Mutating a minibinder against dihydrofolate reductase type 2

The target is Escherichia coli dihydrofolate reductase type 2: MDQHNNGVSTLVAGQFALPSHATFGLGDRVRKKSGAAWQGQVVGWYCTKLTPEGYAVESESHPGSVQIYPVAALERVA

The starting design is a minibinder of 90 residues: SNSNKRTLLGMAETKKGGVALLLGRPDDDPSKFALVTISKSNILSVERQKDGTIKATVKDKKKVKALMKSFLKDNGYDPKDFDLDSLFVN

The predicted pose of the binder on its target:
């Protein structure tokens, strides 16, 4: 009978790459301009046809929680 | 697998050592994307590869899939729209 570590497994994906003129960089502190509050550091980017510039933002009040937003929904925080 | 199923669009490492997974089809409106977080307690390692990709190794694929299914259901998605097995490289 095989003894196996079949629980261990791997995910591989690109971190989203933005054009050189990206508005926010990794680690920038940002927040939602309106709606339900979300504030924290940029931890990733995404780019789709519908959202040419988007960011993954990790909550500073709930570390480990990440939400994504288009650039227009975000503003820099000091 | 179904060619209409949502796939892994990208990853981001969280400050606490977990990963956020972006799932969807590239041409969909971003409001249709699912963002699923795997906490550090389920992670063995997270590494940036030389080609710019992120490699995340989880402790237990079956447990992580179950957590992902539960998370997707809690956020209004049907887990059957995702081919969760195909997200893993092994």
């Amino acid at each position: 009978m095989d003894q196996h570590n079949n629980g261990v497994s791997t995910l591989v994906a690109g971190q989203f790459a933005l054009p050189s003129h990206a508005t926010f960089g990794l680690g920038d502190r940002v927040r939602k301009k309106s709606g339900a509050a979300w504030q924290g550091q940029v931890v990733g980017w995404y780019c789709t046809k519908l959202t040419p510039e988007g960011y993954a933002v990790e909550s500073e009040s709930h570390p480990g929680s990440v939400q994504i937003y288009p650039v227009a929904a975000l503003e820099r925080v000091a | 697998s179904n060619s209409n199923k949502r796939t892994l669009l990208g990853m981001a490492e969280t400050k606490k050592g977990g990963v956020a997974l972006l799932l969807g089809r590239p041409d969909d409106d971003p409001s249709k994307f699912a963002l699923v977080t795997i906490s550090k307690s389920n992670i063995l390692s997270v590494e940036r590869q030389k080609d710019g990709t992120i490699k995340a190794t989880v402790k237990d694929k079956k447990k992580v899939k179950a957590l992902m299914k539960s998370f997707l259901k809690d956020n209004g998605y049907d887990p059957k729209d995702f081919d969760l097995d195909s997200l893993f490289v092994n």

The site takes in a target strand near the N-terminus, S9 to V12, with its flanking loops, and a largely nonpolar group of strand residues including V43, G44, W45, Y46, A56, V66 and I68. Target E58 and the loops carrying T48, K49, P63 and G64 add polar side chains and backbone groups. All structures and effects here come from a prediction model rather than from measurement, so real binding may differ.

The first mutant is L8->V + A20->S + N90->D, altering the binder's first two strands and its C-terminus. The starting design cannot be placed reliably on the target, so the old residues have no contacts to describe. The combination is predicted to be probably harmful. It too lacks a dependable pose, leaving no structural explanation, and the starting design remains the current lead.

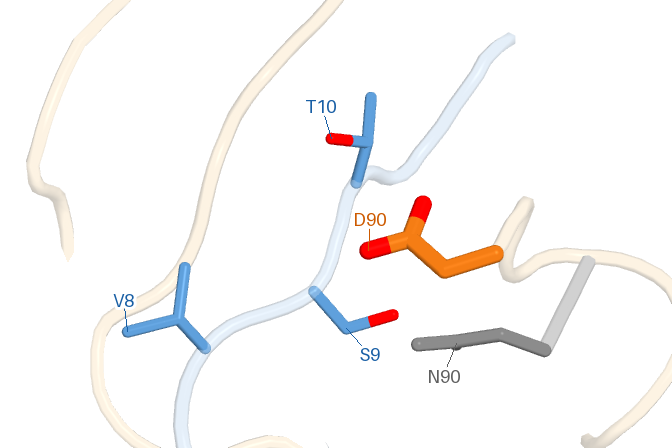
Binder N90->D is shown with target V8, S9 and T10, with the old side chain in gray, the new one in orange and target residues in blue. The close-ups each come from a single predicted structure, whose polar contacts are dashed; only those that persist from model to model count as bonds in the text.

G10->L puts a side chain on a first-strand glycine, again with no known contacts beforehand. This mutant is predicted to bind better and becomes the current lead. The binder now has a defined pose, with its L10 lying against target G44, W45, Y46 and A56. The small glycine and alanine presumably leave room beside the aromatic residues, and a leucine filling that space would bury enough nonpolar surface to anchor the strand.

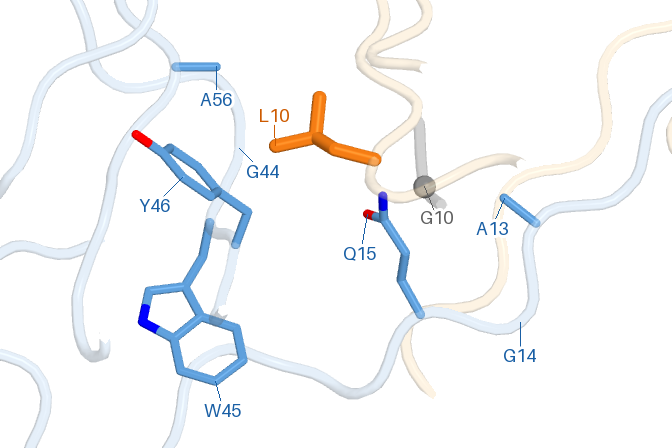
Binder G10->L is shown with target residues including G44, W45, Y46 and A56.

Near the binder's C-terminus, L87->M replaces a leucine that rests on target L11. The swap is predicted to be harmless but no help, and it is not kept. M87 makes a main-chain hydrogen bond with target V12, which requires no particular side chain. Elsewhere binder L9 gains target F16 while binder L10 loses target Y46, among other exchanges that may simply cancel.

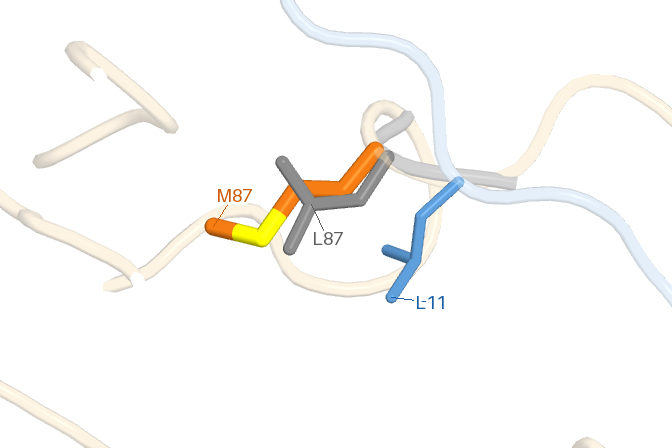
Binder L87->M appears beside target L11.

P26->D + I54->L + L87->M combines that methionine with changes in a loop and the fifth strand. In the current lead, P26 and I54 form main-chain hydrogen bonds with target K49 and A13, respectively, and L87 touches target L11. Predicted binding is about the same, so the current lead stands. In a shifted pose, D26 keeps the backbone pairing, adds a hydrogen bond to the target K49 backbone and lies against target T48 and K49. L54 meets target A13 and F16, while M87 has no consistent partner. Lost packing by binder L8 and M11 may offset the gains.

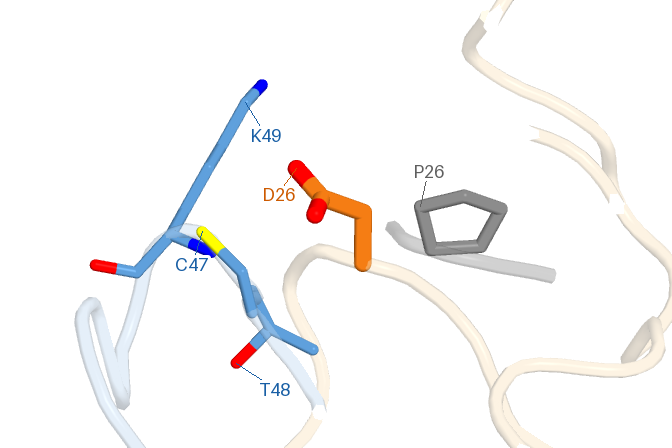
Binder P26->D is shown with target C47, T48 and K49.

In P26->D + T37->Q, the same proline, paired with target K49, changes along with a third-strand threonine that only grazes target G64. Together they are predicted to boost binding, and both are carried forward. The pose shifts, D26 repeats its contacts with target T48 and K49, and Q37 hydrogen-bonds to the backbone of target G64. Glutamine's longer reach is a plausible reason, since D26 brought no net gain in its earlier company, but neither mutation is tested alone.

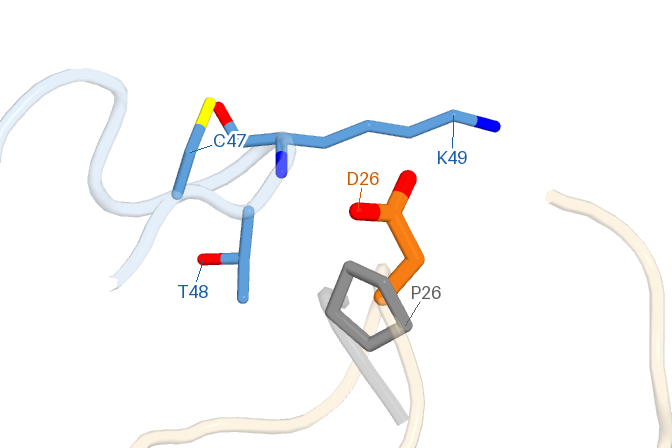
Binder P26->D is shown with target C47, T48 and K49, with the old binder superposed on the new pose.

E13->V removes a charge from the first strand, where the glutamate leans on target V12. Binding is predicted to be essentially unchanged, and E13 stays. The valine contacts target M1 and A13 as the binder moves. Binder T14 picks up target V66, but binder L10 loses target G44 and binder F33 loses target T48, so this looks like an even trade.

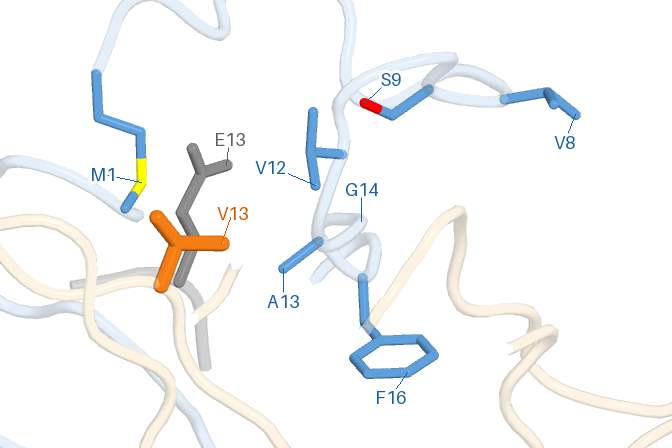
Binder E13->V appears among target residues including M1, V12 and A13.

The mutant L22->Y + K40->V + V46->M changes three separate contacts. Binder L22, on the second strand, sits against target Y46 and I68, binder K40 brushes target S9, and binder V46 touches target Q15. It is predicted to bind far worse and is dropped. No reliable pose remains. A tyrosine may be too bulky for the space that leucine occupies, although either of the other mutations could be responsible.

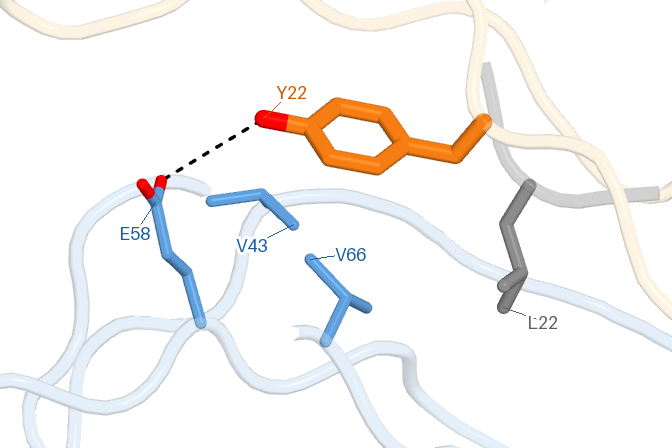
Binder L22->Y is shown with target V43, E58 and V66, with the old binder overlaid on the new pose.

K16->W alters a loop lysine that makes only glancing contact with target P63. The mutation is predicted to be very harmful, and the lysine is retained. The binder can no longer be placed with confidence, which so slight an original contact does not explain. Perhaps the loop cannot accommodate a large, rigid ring this close to the target.

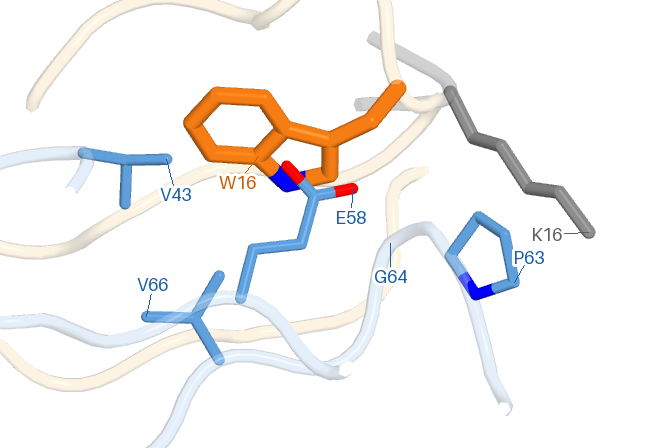
Binder K16->W is shown with target residues including E58, P63 and G64.

Next door, K15->H replaces a lysine that lies against target E58 and P63 and hydrogen-bonds to E58 through its own backbone. Histidine is predicted to diminish binding slightly and is not adopted. H15 keeps the backbone bond and adds a side-chain bond to target E58, but the pose shifts and binder F33 comes off target T48. That loss, or the weaker positive charge beside a glutamate, may outweigh the new bond.

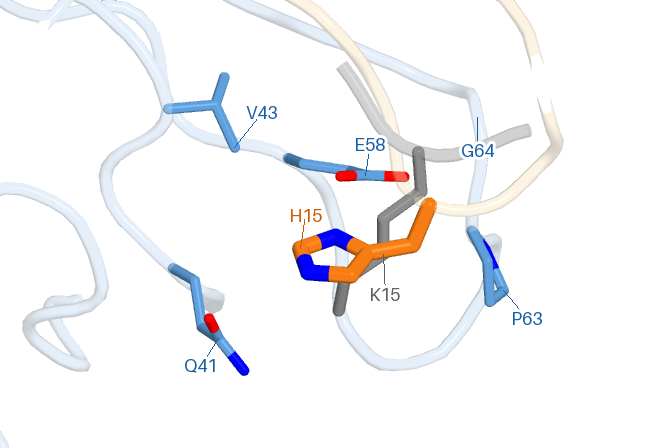
Binder K15->H appears with target residues including Q41, E58 and P63.

K59->Q changes a loop residue just past the fifth strand that has no persistent contact with the target. It is predicted to be helpful, making this mutant the current lead. With the pose adjusted, Q59 pairs backbone to backbone with target V8, as does binder I54 with target A13, and binder L44 settles against target V8. Because the new bond at position 59 uses the main chain, the benefit probably comes from how the binder sits rather than from the glutamine amide.

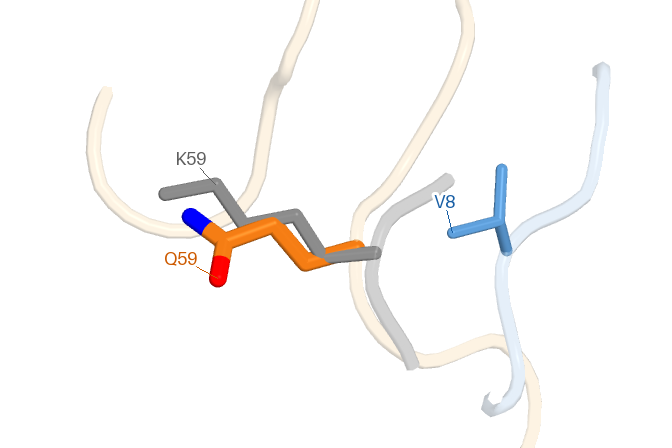
Binder K59->Q is shown beside target V8, with the old binder superposed on the new pose.

L9->H + T14->H places two histidines in the first strand, where L9 contacts target T48 and T14 contacts target G64. The pair is predicted to diminish binding sharply and is discarded. There is no trustworthy pose to inspect. Polar rings may fit poorly along this closely packed strand, but the two effects cannot be separated.

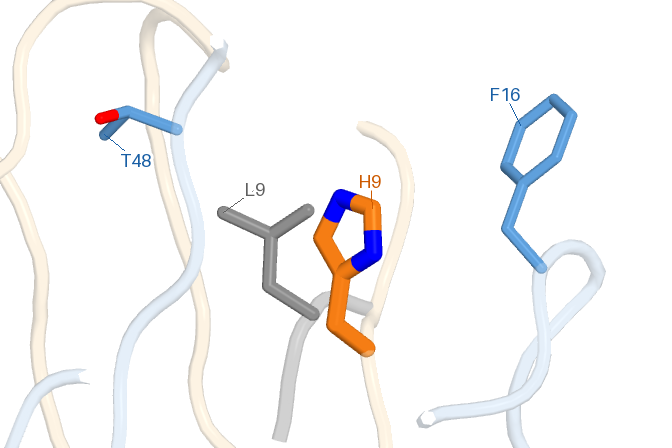
Binder L9->H is shown with target F16 and T48.

L10->V shortens the leucine that lies on target G44, W45, Y46 and A56. This mutant is predicted to bind much worse, so L10 stays. The defined pose disappears. Valine is still hydrophobic, but it branches close to the backbone and probably cannot reach the surface that leucine covers.

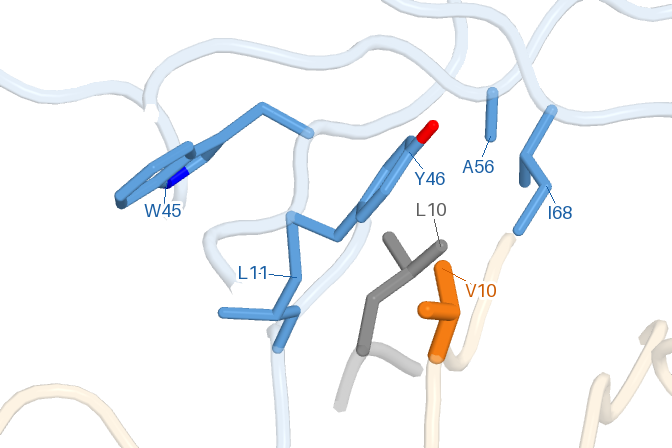
Binder L10->V is shown with target residues including W45, Y46 and A56, with the old binder overlaid on the new pose.

L10->D offers a carboxylate to the same patch in place of leucine. It is predicted to be severely harmful and is likewise set aside, with no convincing placement on the target. Aspartate is short, and its charge would be costly to bury. Taken with glycine and valine, it suggests that this position needs both reach and nonpolar character.

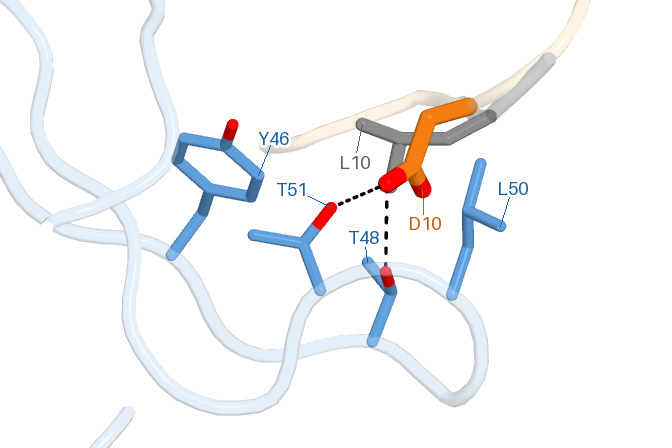
Binder L10->D is shown with target Y46, T48, L50 and T51, with the old binder superposed on the new pose.

K15->S + I54->L + Q59->K revisits three positions. In the current lead, K15 hydrogen-bonds to target Q41 and rests on target E58, to which its backbone also bonds, while I54 and Q59 pair with the main chain of target A13 and V8. The mutant is predicted to bind slightly better and takes over as the current lead. S15 gives up target Q41 but bonds to target E58 through both backbone and hydroxyl. L54 and the restored K59 keep their pairings, so the V8 bond does not require glutamine. A compact serine may engage E58 more comfortably than histidine did, though the gain cannot be assigned to one mutation.

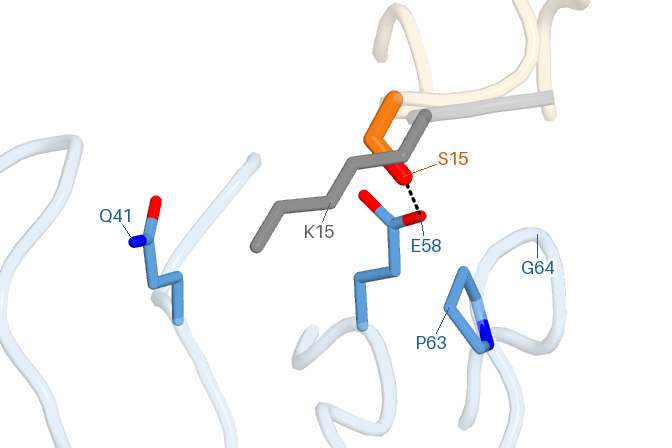
Binder K15->S appears with target Q41, E58, P63 and G64.

That mutant is the best design overall: SNSNKRTLLLMAETSKGGVALLLGRDDDDPSKFALVQISKSNILSVERQKDGTLKATVKDKKKVKALMKSFLKDNGYDPKDFDLDSLFVN

Relative to the start it carries G10->L + K15->S + P26->D + T37->Q + I54->L. It is predicted to bind far better than the starting design, with moderate confidence in the modelled interface.

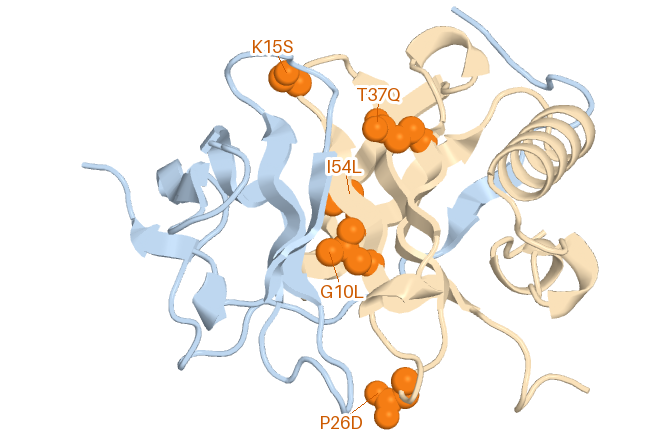
The whole final complex is shown with the target in pale blue, the binder in pale orange and side chains that differ from the start as orange spheres.

What the predictions favor most clearly is a leucine at binder position 10, covering target G44, W45, Y46 and A56. Binder A20, L22, F33 and L35 extend this nonpolar face over target Y46, V66 and I68. The target's N-terminal stretch, G7 to A13, is held largely by main-chain hydrogen bonds from binder residues 54 to 61 and 87 to 90, where side-chain identity seems less strict at the positions that could be compared, 54, 59 and 87.

Around that core, the favored designs have polar side chains able to hydrogen-bond: binder S15 to target E58, and binder D26 and Q37 to the backbones of target K49 and G64, although each arrived with other mutations. The predictions argue against glycine, valine or aspartate at binder position 10 and tryptophan at 16. Less certainly, because they were tried only in combinations, they also discourage tyrosine at 22 and histidines at 9 and 14.